# Side-chain swaps in a minibinder against L-threonylcarbamoyladenylate synthase

The target is L-threonylcarbamoyladenylate synthase from the Parcubacteria group.

Target sequence: MEKTAVRILRHSGVGILPTDTIYGIVGSALSRKAVQRIYRLRRRNAKKPMIILVHGISDLEQFGVLLDKKIERKLREFWPGRTSIIFPCHAKKFSYLHRGTKTLAFRVPKPKKLRELLRVSGPLVAPSANREGMPPAKSIREARRYFGNKVDFYVDGGRIDRKPSSVLDFRGGKMKIIRK

Starting binder: MSDDEELALEVLTEILVRMAKAEDKEDLQWYVNLFKRFFKRMGKYLSEEERETFMRVFELLVLIRRKAFAQQ

A model of the two together, with the target as the first chain:
């Protein structure tokens, strides 16, 4: 199942994946097609960036994020973990991700299985698995009710009833809490 | 210019600037390693002339900055 999901993700597919915070509707962050499809399936937040899950801190480099030594060390206090961190991103190449905000948010998740999946799939956008105005899916049954056959796969991780990740803004080297 | 080339130029140039401004040799080495990784990832989006120029500037900065720190 996970090998099939990874194959689909590497070919611009989208699916439902359990995370350490919520069920996510995920697709490759490196695929304009997958990202655009997820914005359509969610029907909301078209002007707001989606959080990007990465295998490790060095994966931020794919997005042109340059870390000094002090910031990289500071990130290890939060990652792996349940905190998403905002970085500047001005590149036109990534406008489909930053949506004009000139920022991207990243997280290195805690579960080893999820990090290993990310190592092979590459970075994934991972907003909550729900449609506009509806609560995040807490189980595969709820996710199937939202998305039916409109996604390419479902991975069952049981019931997940946790709040979304915290969000910090680390621009300019100062930590600012955006979402507790 | 493609979005890939634009990103490569922007990122590699910024790393060179940080190497020029490095405060000690540990800081310099951090950016030396960063340049090598980004050049390996993004150099393919540059022309052959651009790649050669970046490598020449990189090598010169490494030489000059290491020599400067060795005199401290």

However plausible they seem, all structures and binding effects described here are computed predictions, not measurements.

## L7V and W30D

With L7V in the binder's first helix and W30D in its second, the modelled interface deteriorates sharply. In the starting design, Leu7 rests against target Phe94, while Trp30 hydrogen-bonds to the backbone of target Leu67 and lies along Asp68, Lys69 and Glu72. The variant cannot be placed reliably. Both swaps shrink a contacting side chain, and Asp30 would bring negative charge near the target's acids, so either could be responsible. The starting design remains the running best.

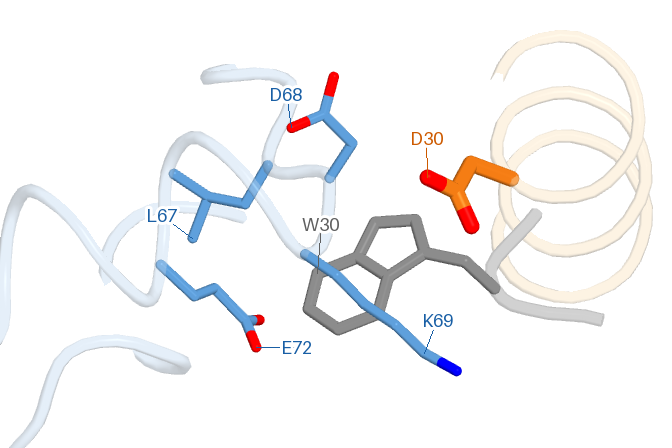
W30D beside target Leu67, Asp68, Lys69 and Glu72, with the old side chain gray, the new one orange and target residues blue. Each close-up shows one of several predicted models, with close polar atoms joined by dashes; some don't hold up in repeat predictions, and the text doesn't count them.

## L34F and F38L

Pairing L34F with F38L in the second helix makes the modelled interface deteriorate severely. Binder Leu34 and Phe38 both meet target Leu66, and Phe38 also reaches Glu61. No dependable pose emerges after the exchange, which suggests that shape matters here as well as hydrophobicity. Neither swap is kept.

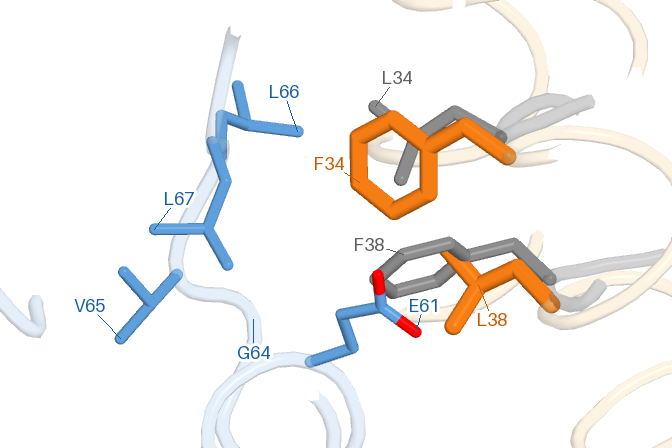
L34F and F38L with target Glu61 and Gly64 through Leu67.

## D4E, F38Y and R41S

The modelled interface deteriorates when D4E, F38Y and R41S are combined. Binder Asp4 forms a salt bridge with target Lys93, which the longer Glu4 only grazes. Tyr38 keeps the phenylalanine's contacts and adds hydrogen bonds to the backbone of target Glu61 and Val65. Ser41, however, gives up the arginine's contact with target Gln62, and binder Val11 leaves Leu66. The losses appear to outweigh the new bonds, and the set is dropped.

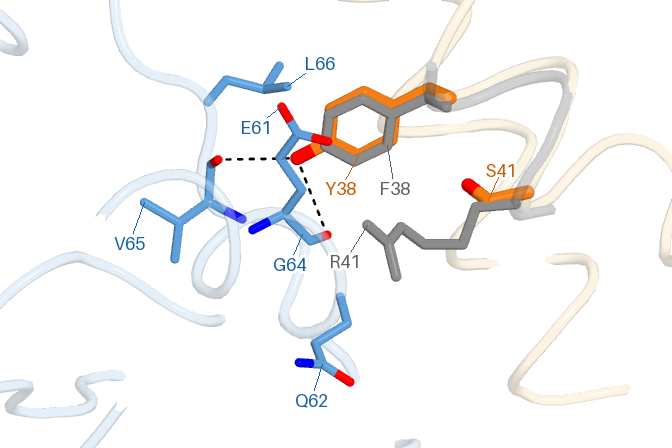
F38Y and R41S near target Glu61, Gln62, Gly64, Val65 and Leu66.

## D3I, E6Q and F38W

This design carries D3I, E6Q and F38W, and its modelled interface deteriorates greatly. Beforehand, binder Asp3 lies against target Lys92 and Lys93, Glu6 brushes Lys92, and Phe38 sits by Glu61 and Leu66. Removing acids near lysines could be costly, as could fitting a bulkier ring at position 38, but without a credible pose the cause stays open. The running best is unchanged.

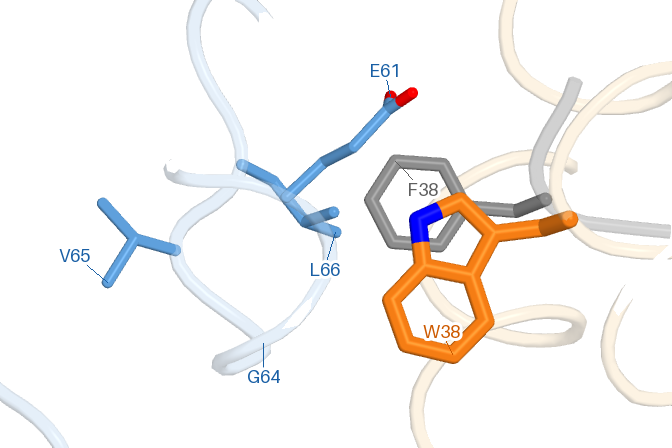
F38W beside target Glu61, Gly64, Val65 and Leu66.

## L7F

With L7F alone, the modelled interface improves. Where binder Leu7 meets only target Phe94, the new ring also reaches Phe63, Gly64, Ala91 and Lys93. A broad aromatic face probably fills this largely nonpolar patch between target loops more completely. Elsewhere, binder Leu34 gains target Glu61, Ile15 loses Leu66, and Phe38 loses both. This design becomes the running best.

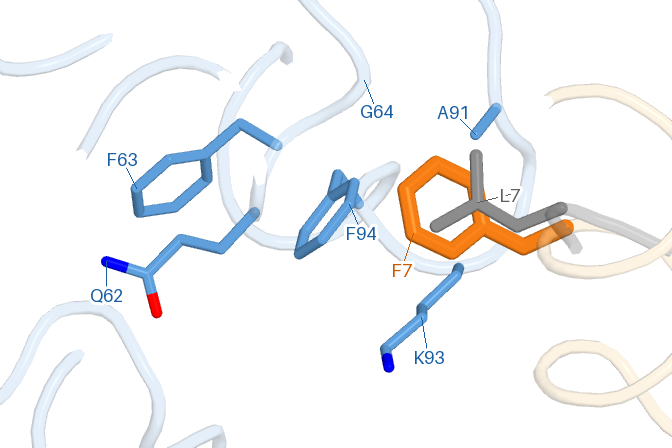
L7F among target Gln62, Phe63, Gly64, Ala91, Lys93 and Phe94.

## W30H

Adding W30H causes the modelled interface to deteriorate steeply. Binder His30 preserves the hydrogen bond to the target Leu67 backbone and the contact with Asp68, but no longer reaches Lys69 or Glu72. Binder Val11 and Tyr31 also lose contacts, while Glu6, Ile15 and Phe38 gain some. In this setting, the smaller ring seems to cover too little of the target. Trp30 stays in the running best.

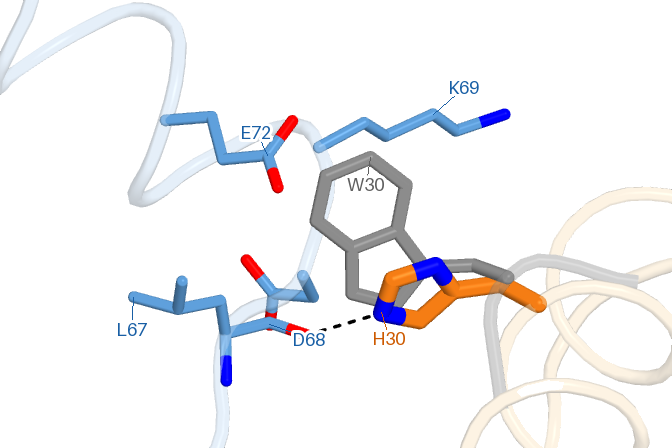
W30H next to target Leu67, Asp68, Lys69 and Glu72.

## E14Q, W30H and L34Q

When E14Q, W30H and L34Q enter together, the modelled interface improves. In the first helix, Gln14 touches target Leu66 as the glutamate did. Gln34 keeps the leucine's contact with target Glu61 and trades Leu66 for a hydrogen bond to the Leu67 backbone. His30 bonds to that backbone too, and here matches the tryptophan's reach across Asp68, Lys69 and Glu72. Binder Ile15 regains Leu66 and Arg41 hydrogen-bonds to target Gln62, although Asp3 and Asp4 lose some contact with the lysines.

Since His30 alone is unfavorable, its value evidently depends on the accompanying swaps. The Gln34 bond may help seat the helix, but the glutamines' effects cannot be separated. All three swaps join Phe7 in the running best.

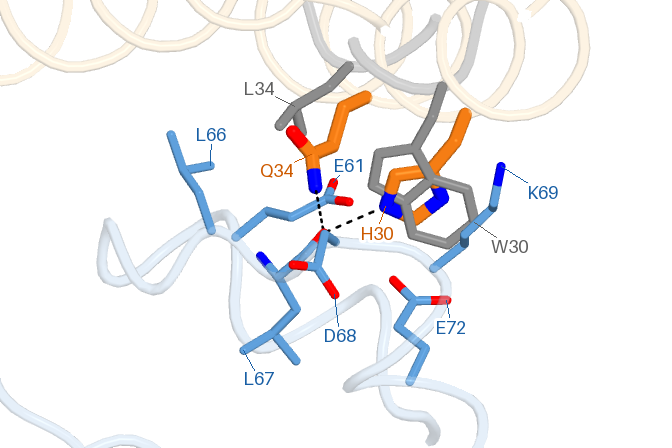
W30H and L34Q with target Glu61, Leu66 through Lys69, and Glu72.

## E6R

The charge reversal E6R leaves the modelled interface essentially unchanged. In the running best, binder Glu6 forms a salt bridge with target Lys92. Arg6 finds no lasting partner, while binder Asp3 regains contact with that lysine. The bridge appears dispensable, and the swap is not adopted.

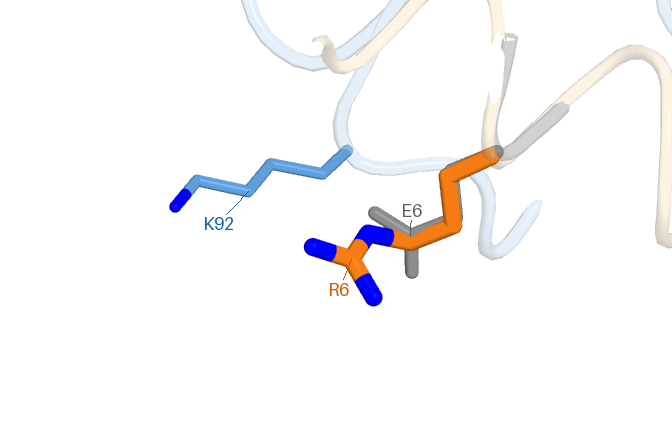
E6R near target Lys92.

## E26L

After E26L, in the second helix, the modelled interface holds about steady. Binder Glu26 leans on target Lys69, whereas Leu26 scarcely reaches it. The bridge from binder Glu6 to Lys92 and the contact from Tyr31 to Asp68 also disappear, suggesting that these interactions contribute little. The running best keeps Glu26.

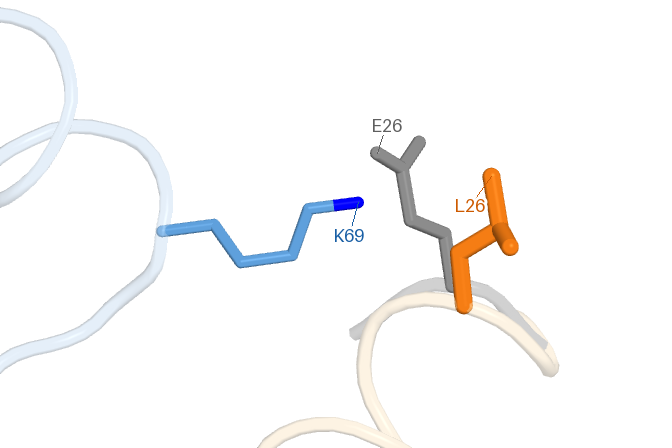
E26L near target Lys69.

## D4N and F7M

Under D4N and F7M, the modelled interface deteriorates. Binder Asn4 replaces the salt bridge to target Lys93 with a neutral hydrogen bond. Met7 retains target Phe63, Lys93 and Phe94 but loses Gln62, Gly64 and Ala91, and the Glu6 bridge lapses. A flexible chain probably fills this patch less well than a ring, though the lost charge may also matter. Both swaps are discarded.

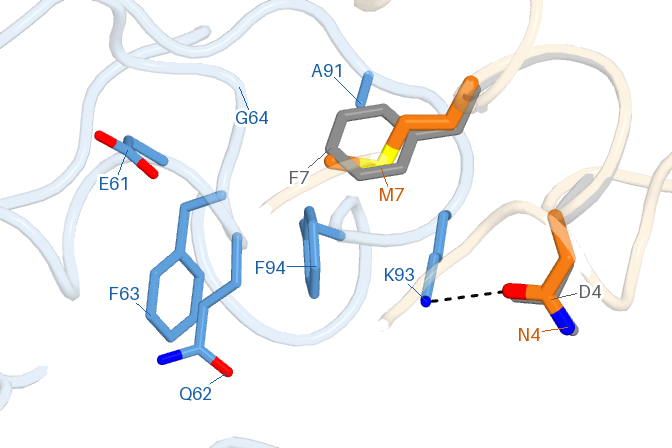
F7M and D4N with target Glu61 through Gly64, Ala91, Lys93 and Phe94.

## F7L, H30Q and R37Y

A design combining F7L, H30Q and R37Y sees the modelled interface deteriorate sharply. The binder adopts a different pose. Leu7 leaves the Phe94 patch for target Val120, and Gln30 abandons the Leu67 backbone to hydrogen-bond with target Ser12 and Ser31. Binder Arg37 had touched target Ser58 and formed a salt bridge with Glu61. Tyr37 instead bonds to Asp59 and lies among target Leu30, Gln62, Gly122 and Pro123. Altering several anchors at once may leave too little to hold the original arrangement. The running best stands.

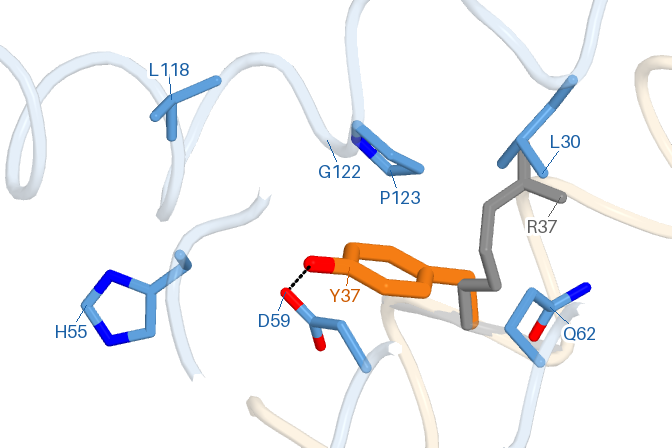
R37Y, with the old binder laid onto the new pose, among target Leu30, His55, Asp59, Gln62, Leu118, Gly122 and Pro123.

## R37N

On its own, R37N makes the modelled interface deteriorate. Short, neutral Asn37 only skims target Glu61, losing the arginine's salt bridge and its contact with Ser58. Binder Glu6, Glu26 and His30 also shed contacts, while Asp3 gains Lys92. Length and positive charge both seem useful opposite this target helix, so Arg37 is retained.

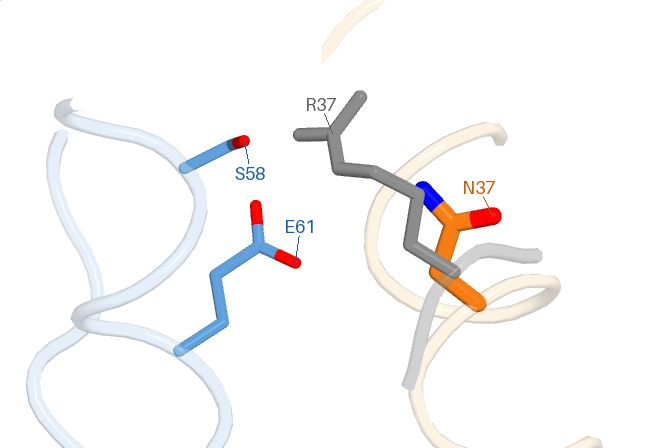
R37N facing target Ser58 and Glu61.

## D3K, D27W and R37N

Combining D3K, D27W and R37N, the design shows a modelled interface that deteriorates severely. In the running best, binder Asp3 touches target Lys93, Asp27 lightly brushes Lys69, and Arg37 pairs with Glu61. The variant has no trustworthy pose. It fares worse than R37N alone, perhaps because Lys3 repels the target's lysines or Trp27 fits poorly. None of these swaps is carried forward.

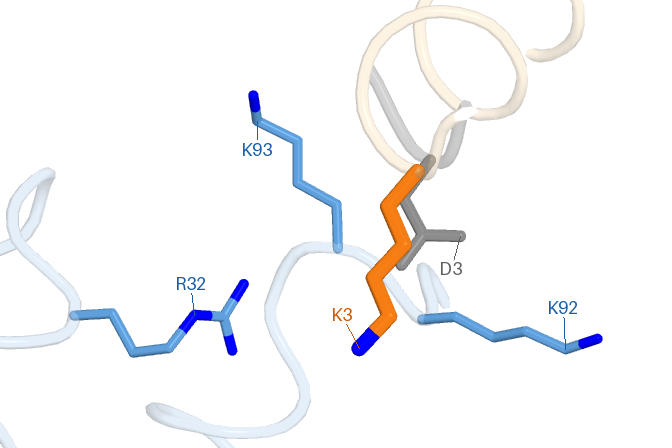
D3K near target Arg32, Lys92 and Lys93.

## F7M, D27R and H30R

With F7M, D27R and H30R, the modelled interface deteriorates greatly. The swaps remove the binder's ring from the Phe94 patch, replace the histidine bonded to the target Leu67 backbone, and put arginines near target Lys69. Poorer filling and charge repulsion are both plausible, but no convincing pose is available to distinguish them. The running best is unaltered.

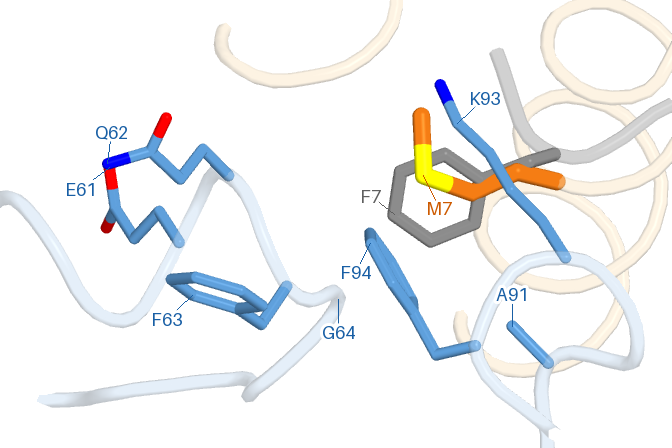
F7M among target Glu61 through Gly64, Ala91, Lys93 and Phe94.

## R41F and Y45W

Introducing R41F and Y45W in the second helix, this design has a modelled interface that improves. Binder Phe41 loses the arginine's hydrogen bond to target Gln62 but still lies against that residue, and it newly reaches target Leu30. Neither Tyr45 nor Trp45 makes a persistent target contact. Binder Asp3 regains Lys92 as the Glu6 bridge lapses. Added nonpolar contact at position 41 is a likely explanation, though an indirect effect of Trp45 cannot be excluded. Both swaps enter the running best.

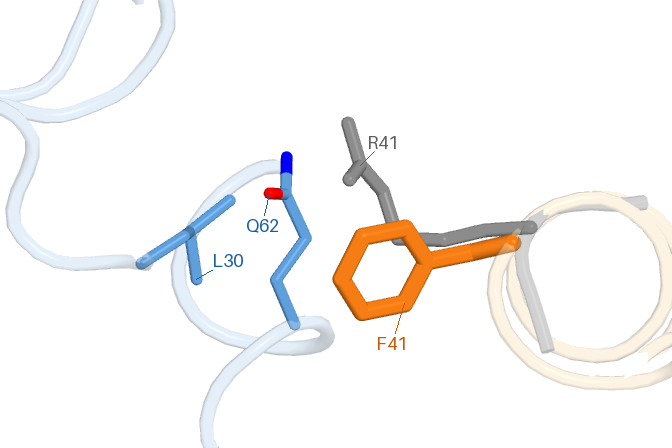
R41F beside target Leu30 and Gln62.

## The resulting design

The best design overall carries L7F, E14Q, W30H, L34Q, R41F and Y45W. Its modelled interface is confidently placed and greatly improved over the start.

Final binder: MSDDEEFALEVLTQILVRMAKAEDKEDLQHYVNQFKRFFKFMGKWLSEEERETFMRVFELLVLIRRKAFAQQ

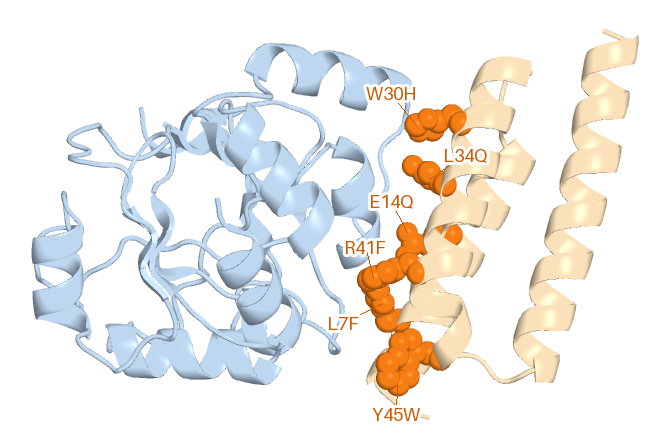
The whole final complex, with the target pale blue, the binder pale orange and side chains that differ from the start as orange spheres.

## What this target wants from a binder

The predictions favor phenylalanine at binder position 7, set against target Phe63, Gly64, Ala91 and Phe94. Along the same helix, Val11, Gln14, Ile15 and Arg18 gather around target Leu66. On the second helix, they favor hydrogen-bond donors at positions 30 and 34 for the Leu67 backbone, with His30 suitable only alongside the glutamine swaps. Arg37 supplies a long cation for target Glu61, and Phe41, introduced with Trp45, offers a ring to target Leu30 and Gln62.

The predictions argue against shortening and neutralizing Arg37 or installing His30 alone. With less certainty, because the swaps come in groups, they also disfavor smaller or more flexible residues at position 7, replacing Phe38, and removing Asp3 or Asp4 near target Lys92 and Lys93. Positions 6 and 26 appear more tolerant.